User: The target is the bacterial plasmid maintenance system antidote protein.

Target sequence: MQQSQEFMTNKLPPISPGQILLAEFMEPMGISQSKLARNIDVPVTRINNIIKHHRSITADTALRLGKYFNINPRWWMNMQDQYYLELAEDEGWEITEDRIRTFSIAS

Starting minibinder sequence: MEIDPEKLSNEELVEEILRLAEKLAKNPEAKKRLDPNLPEIIEELKKANGGKISEYGRRFLLWKYLQLKRIEARAQ

Modelled complex:
């Protein structure tokens, strides 16, 4: 039975919050990078770098995006934090994890 | 028969992700590995695009499904 192998052959990289911002918010709503930057009062280079995943979504940006899109700012922060965890896990965490013992009083 | 997530519709994929996350949340060891914000993340994602999910949104969902299956495997 090779069902898990078929599942694991889907070698998708983690999807950044910037890609979600572009594909699920900006593009469907017709919002350019320049328009977004202007409306949330940040330099357009910040928007560009977030979309290209060269820059994280900081708390400041999350507050601005949350206000503009009427979404709890924590949604953006949770997306960003989870993305970084996924990247770190994808870089070999399973191997590293086996070398670290959980703290235990019984040990 | 194991489900092939690439053959599911976006709605079916979301339903399967939420079903699996709920199942895993009942196992204390699996629960420690879950993203507790996943249901809210998916809900807002759907709202943002009028209930439709783009190709990138679908890749995001597939990645989440993969992570849940990895958690499930480690919990067994």
């Amino acid at each position: 039975m090779q069902q898990s192998q078929e599942f694991m052959t889907n070698k998708l990289p983690p999807i950044s919050p910037g890609q979600i911002l572009l594909a699920e918010f900006m593009e469907p709503m017709g919002i350019s990078q320049s328009k977004l930057a202007r409306n949330i009062d940040v330099p357009v280079t910040r928007i560009n770098n977030i979309i290209k995943h060269h820059r994280s979504i900081t708390a400041d940006t999350a507050l601005r995006l949350g206000k503009y899109f009427n979404i709890n700012p924590r949604w953006w922060m949770n997306m960003q934090d989870q993305y970084y965890l996924e990247l770190a896990e994808d870089e070999g965490w399973e191997i590293t994890e086996d070398r670290i013992r959980t703290f235990s009083i019984a040990s | 028969m194991e489900i092939d997530p690439e053959k599911l519709s976006n709605e079916e994929l979301v339903e399967e992700i939420l079903r699996l996350a709920e199942k895993l949340a009942k196992n204390p060891e699996a629960k420690k590995r879950l993203d507790p914000n996943l249901p809210e993340i998916i809900e807002e994602l759907k709202k943002a695009n009028g209930g439709k999910i783009s190709e990138y949104g679908r890749r995001f969902l597939l990645w989440k499904y993969l992570q849940l299956k990895r958690i499930e495997a480690r919990a067994q």

Advisor: All structures and effects on binding described here come from computer predictions, not laboratory measurements.

User: With the starting design as the template, what does p.Arg33Ala do?

Advisor: Binder Arg33, in helix 2, forms a salt bridge with target Glu97. The variant is predicted to bind worse and is set aside. It has no reliable placement on the target, but alanine cannot pair with a carboxylate, so the lost charge is a plausible cause.

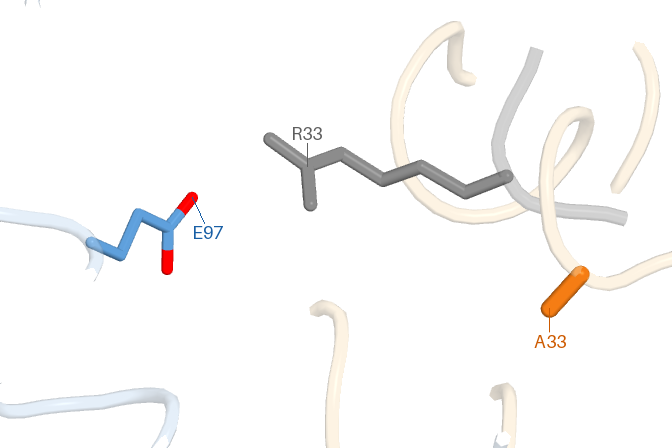
The p.Arg33Ala site and target Glu97, with the old side chain in gray, the new one in orange and the target in blue. In every panel, a dashed line is a polar contact in that particular model; the text goes by what most predictions agree on, which may be fewer bonds.

User: What about p.Arg33Lys + p.Leu66Pro?

Advisor: Besides the arginine that pairs with target Glu97, this replaces binder Leu66, in helix 4, which grazes target Met8. Predicted binding is worse, and the template stays. No dependable complex emerges. Lysine keeps the charge while proline tends to break helices, so proline is the likelier cause, though neither mutation is tested alone.

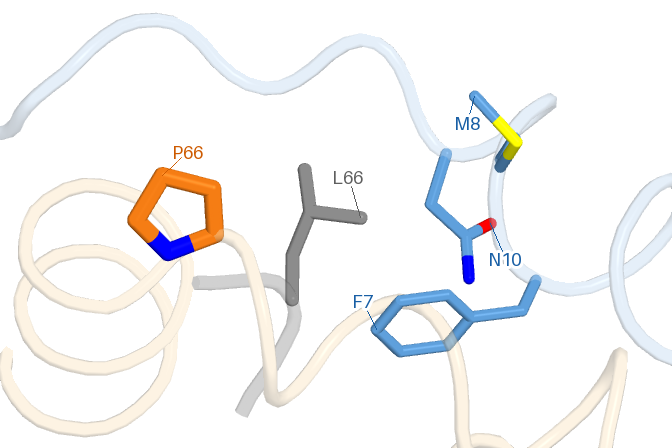
The p.Leu66Pro site near target Phe7, Met8 and Asn10, with the variant overlaid on the template's pose.

User: And p.Arg33Asn + p.Arg59Met?

Advisor: Binder Arg33 pairs with target Glu97, and Arg59, in binder helix 4, rests against target Ile15. This combination is predicted to bind worse and is dropped. Its position on the target is uncertain. Removing positive charges may weaken attraction to this acidic surface, but the individual effects cannot be separated.

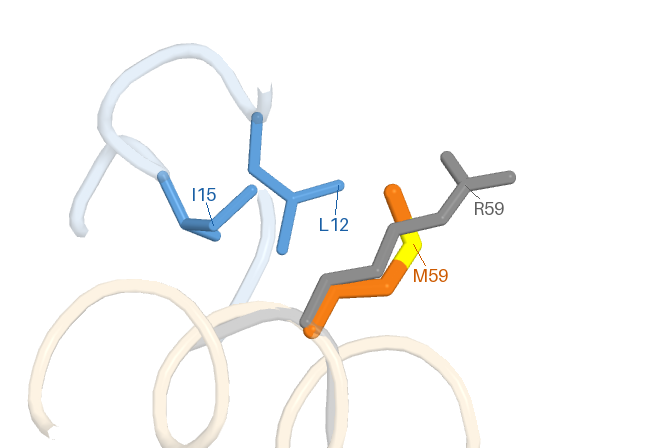
The p.Arg59Met site beside target Leu12 and Ile15, with the variant superimposed on the template's pose.

User: How does p.Gln67Arg fare?

Advisor: Gln67, in binder helix 4, only brushes target Glu89. The variant is predicted to bind far better and becomes the template. Arginine lies against target Glu86 and forms a salt bridge with Glu89, suggesting that a long, positive side chain suits this acidic helix. Elsewhere, binder Trp63 gains a hydrogen bond to the backbone of target Pro13.

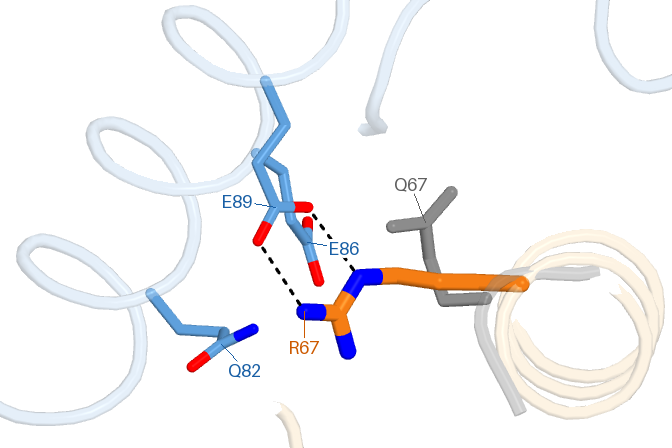
The mutation p.Gln67Arg with target Gln82, Glu86 and Glu89.

User: What happens with p.Tyr56Thr?

Advisor: Tyr56, in binder helix 4, hydrogen-bonds to target Gln19 and sits against both Gln19 and Ala23. Better binding is predicted, so threonine joins the template. It touches the same residues without the hydrogen bond, while binder Ser54 gains a backbone hydrogen bond with target Glu24. The smaller side chain may let the neighboring loop settle closer.

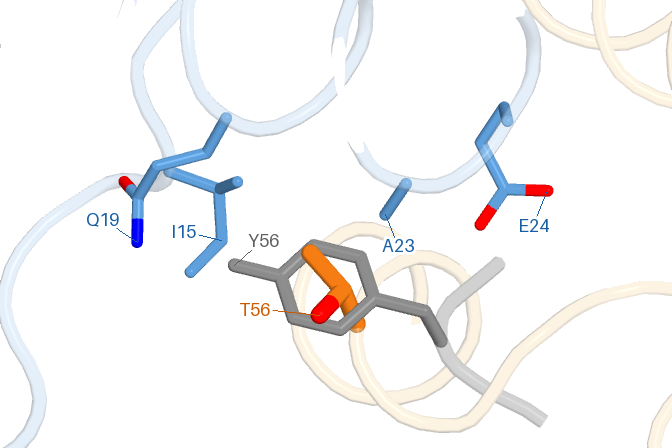
The mutation p.Tyr56Thr among target Ile15, Gln19, Ala23 and Glu24.

User: What does p.Arg67Ser do?

Advisor: Binder Arg67 leans on target Glu86 and pairs with Glu89. With serine, the design is predicted to bind worse, so arginine stays. Serine makes no lasting contact with the target, probably because it lacks both reach and charge.

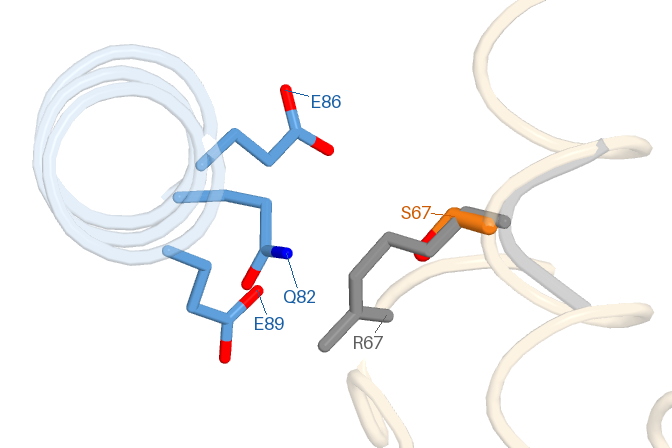
The mutation p.Arg67Ser facing target Gln82, Glu86 and Glu89.

User: And p.Asn37Gly?

Advisor: Asn37, in binder helix 3, touches target Asn78 and hydrogen-bonds to it. The prediction is for worse binding, and the template is unchanged. Glycine only skims target Asn78 and Gln82. Losing the side chain, and perhaps loosening the helix, seems to outweigh the contacts that binder Ile41 and Lys64 gain nearby.

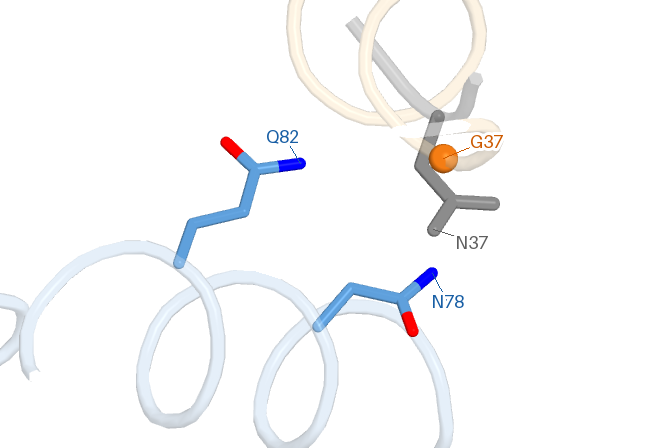
The mutation p.Asn37Gly near target Asn78 and Gln82.

User: What comes of p.Asn49Met + p.Arg74His?

Advisor: Binder Asn49, in a loop, rests on target Pro28, while Arg74, in binder helix 4, forms salt bridges with target Glu97 and Asp98. The variant is predicted to bind worse, and neither mutation is kept. Methionine lies against target Glu24 instead, and histidine scarcely reaches target Glu94. The lost salt bridges are a plausible cause, although either mutation could contribute.

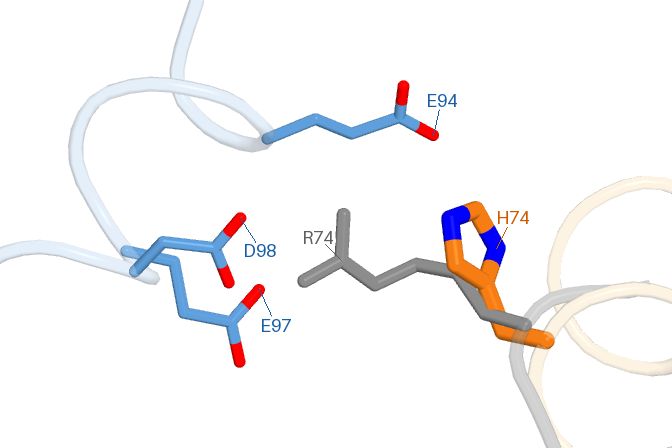
The mutation p.Arg74His with target Glu94, Glu97 and Asp98.

User: How about p.Arg59Lys?

Advisor: Binder Arg59 lies against target Ile15. Predicted binding is about the same, so the template keeps arginine. Lysine touches target Leu12 and Ile15, and its similarly long carbon chain and positive tip probably do the same job.

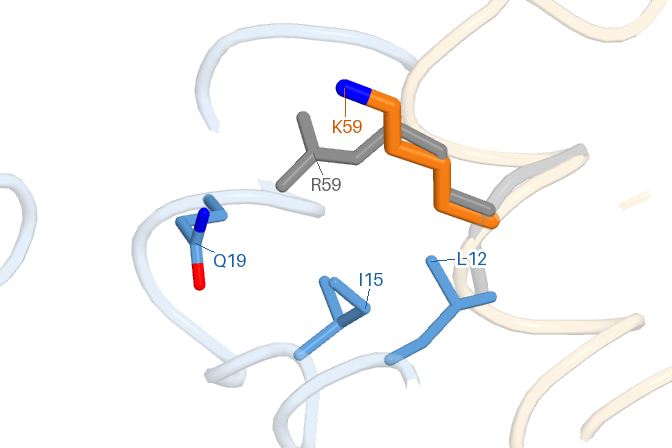
The mutation p.Arg59Lys beside target Leu12, Ile15 and Gln19.

User: What is the effect of p.Ala48Val?

Advisor: Ala48, in the binder loop after helix 3, touches target Phe25. This variant is predicted to bind better and becomes the template. Valine meets the same ring, and binder Asn49 gains a hydrogen bond to the backbone of target Glu24. The larger nonpolar side chain may cover the phenylalanine more fully.

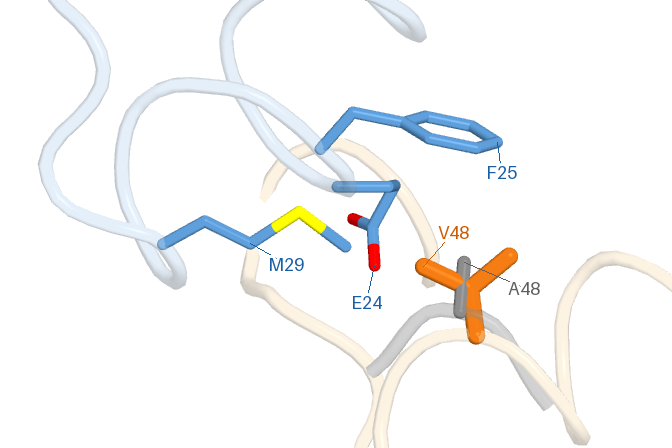
The mutation p.Ala48Val with target Glu24, Phe25 and Met29.

User: And p.Arg67Gln in this template?

Advisor: Binder Arg67 still rests on target Glu86 and pairs with Glu89. Returning to glutamine makes predicted binding worse, so arginine is retained. Glutamine does hydrogen-bond to target Glu89, but a neutral partner apparently cannot replace a charged one here.

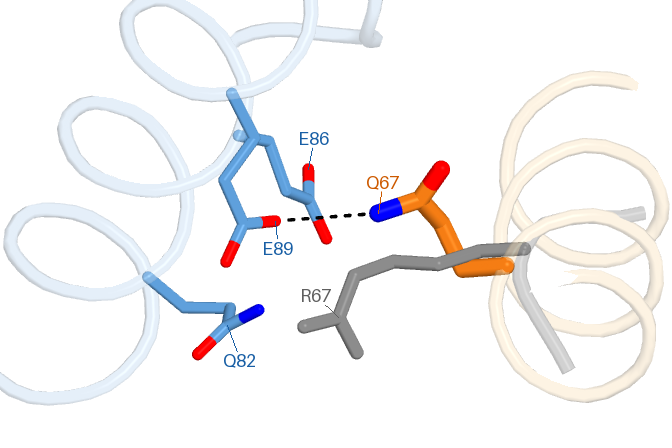
The mutation p.Arg67Gln opposite target Gln82, Glu86 and Glu89.

User: What about p.Leu66Asn + p.Arg67Phe?

Advisor: Binder Leu66 now touches target Thr9, and binder Arg67 engages target Glu86 and Glu89. The combination is predicted to bind worse and is discarded. Asparagine has no consistent target contact, and phenylalanine lies against target Glu89 with no charge to offer. That fits the other replacements of Arg67, though losing the leucine may also matter.

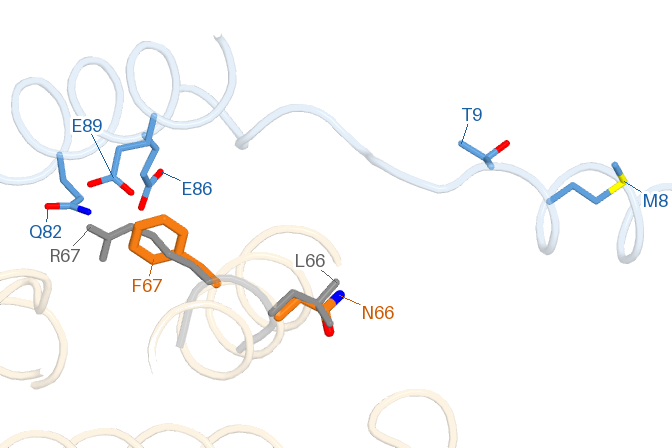
The mutations p.Leu66Asn + p.Arg67Phe with target Met8, Thr9, Gln82, Glu86 and Glu89.

User: How does p.Phe60Ile fare?

Advisor: Phe60, in binder helix 4, sits on a hydrophobic patch formed by target Ile15, Ile20 and Met79. The variant is predicted to bind far worse, and the template stands. There is no trustworthy bound structure to inspect. Isoleucine is also hydrophobic, so the likely problem is shape: a short, branched side chain may not span the patch as a ring does.

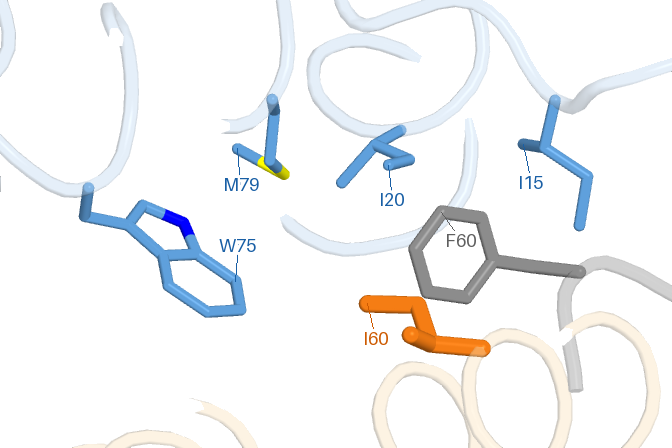
The mutation p.Phe60Ile amid target Ile15, Ile20, Trp75 and Met79.

User: What does p.Asn37His do?

Advisor: In this template, binder Asn37 touches target Asn78 without a hydrogen bond. Predicted binding is essentially unchanged, and asparagine stays. Histidine keeps the contact and adds a hydrogen bond to the same residue, which suggests that another polar side chain serves about equally well.

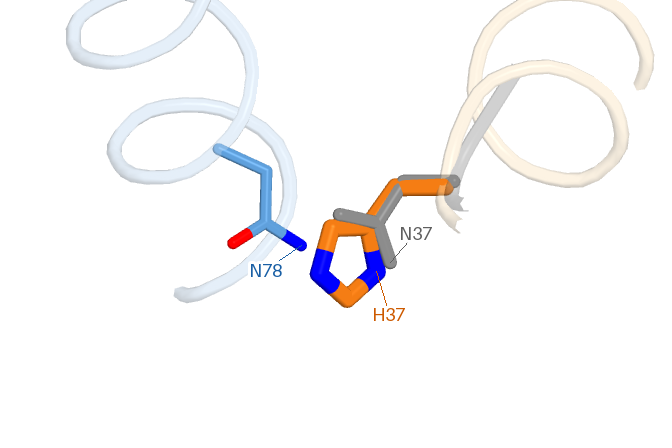
The mutation p.Asn37His next to target Asn78.

User: And p.Phe60Trp + p.Trp63Arg?

Advisor: Binder Phe60 covers target Ile15, Ile20 and Met79. Binder Trp63, a turn along helix 4, lies against target Leu12, Pro13, Pro14, Glu86 and Asp90, and hydrogen-bonds to the backbone of Leu12 and Pro13. The variant is predicted to bind better, and both mutations enter the template.

Trp60 covers the same hydrophobic patch. Arg63 still lies along the target loop and keeps the bond to Leu12, while forming salt bridges with target Glu86 and Asp90. Arginine may suit this boundary between a nonpolar loop and an acidic helix, but this variant alone cannot assign the credit.

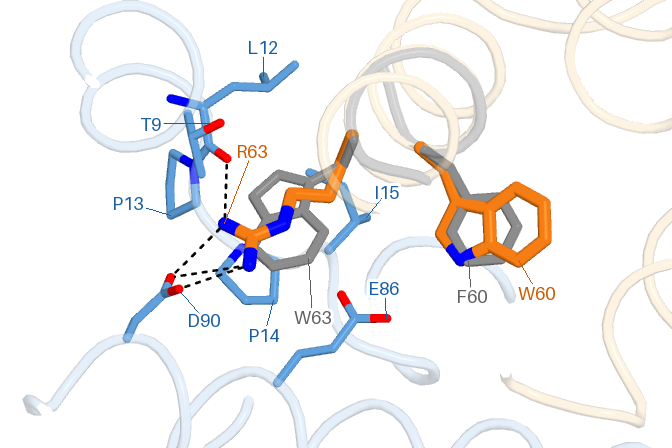
The mutations p.Phe60Trp + p.Trp63Arg with target Leu12, Pro13, Pro14, Ile15, Glu86 and Asp90.

User: What happens with p.Ile41Glu?

Advisor: Ile41, in binder helix 3, touches target Trp75 and Met79 and makes a backbone hydrogen bond with Trp75. The variant is predicted to bind about as well as the template and is not adopted. Glutamate keeps the hydrogen bond and the Met79 contact but no longer lies against Trp75. The contacts do not explain why a charge is tolerated here.

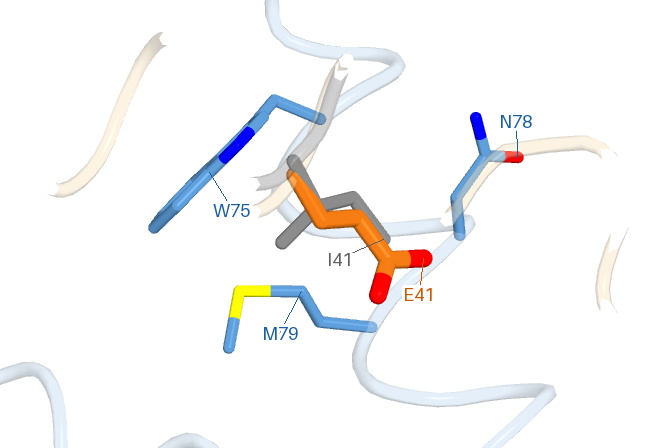
The mutation p.Ile41Glu near target Trp75, Asn78 and Met79.

User: How about p.Asn37Asp?

Advisor: Binder Asn37 rests against target Asn78. There is no appreciable change in predicted binding, so the template holds. Aspartate touches the same residue and hydrogen-bonds to it. Taken with glycine and histidine, this suggests that having a side chain to meet Asn78 matters more than its exact identity.

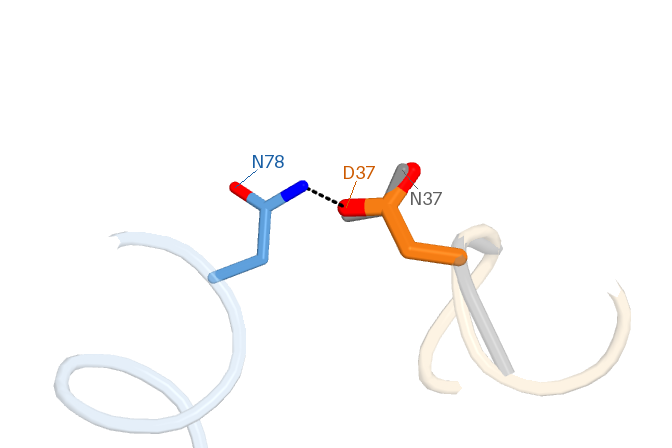
The mutation p.Asn37Asp beside target Asn78.

User: What does p.Trp60Phe do?

Advisor: Binder Trp60 sits on target Ile15, Ile20 and Met79. With phenylalanine, the design is predicted to bind about the same, and tryptophan stays. The smaller ring touches the same residues, so either aromatic seems adequate. Because this variant keeps binder Arg63, it points to p.Trp63Arg as the main source of the earlier pair's gain.

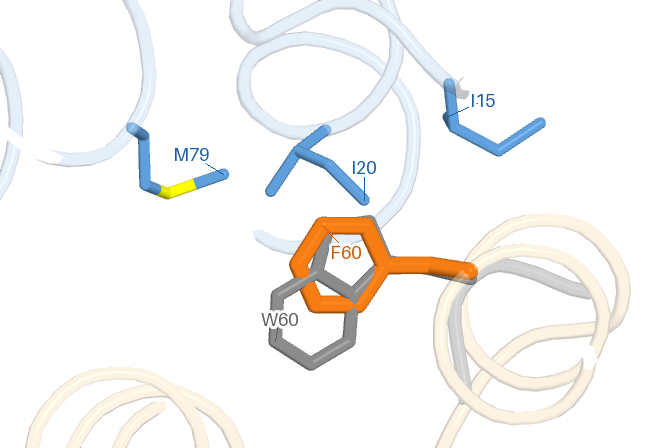
The mutation p.Trp60Phe against target Ile15, Ile20 and Met79.

User: Which design ranks best overall?

Advisor: The template carrying p.Ala48Val + p.Tyr56Thr + p.Phe60Trp + p.Trp63Arg + p.Gln67Arg. It is predicted to bind far better than the starting design, and its interface is modelled with confidence.

Its sequence: MEIDPEKLSNEELVEEILRLAEKLAKNPEAKKRLDPNLPEIIEELKKVNGGKISETGRRWLLRKYLRLKRIEARAQ

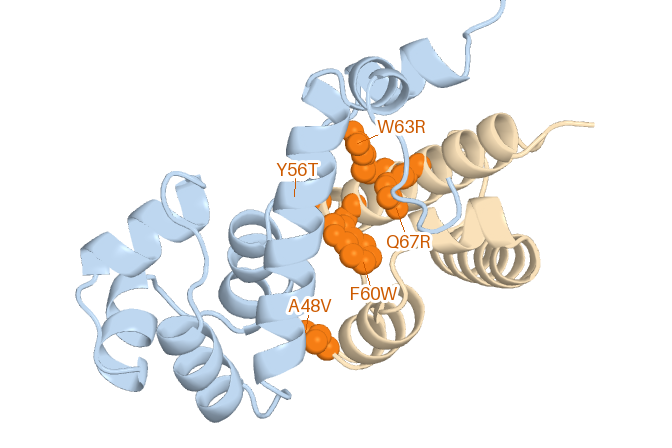
The whole final complex, with the target in pale blue, the binder in pale orange and the side chains that differ from the start as orange spheres.

User: What does this target want from a binder?

Advisor: The predictions favor an aromatic anchor with positive charges further along the same helix. At binder position 60, phenylalanine or tryptophan covers target Ile15, Ile20 and Met79. Arginines at binder positions 63 and 67 meet target Glu86, Glu89 and Asp90, while binder Arg33, Lys64, Arg70 and Arg74 add further pairing with that acidic helix.

At the other end of the interface, the predictions favor valine over alanine at binder position 48, against target Phe25, and threonine over tyrosine at binder position 56, beside target Gln19 and Ala23. Other binder positions look more forgiving: 37 accepts asparagine, histidine or aspartate, 59 accepts arginine or lysine, and 41 tolerates glutamate.

They argue against isoleucine at binder position 60, neutral residues at 67, alanine at 33 and glycine at 37. Proline within helix 4 and the loss of binder Arg74 also look unfavorable, though that evidence comes only from combined mutations.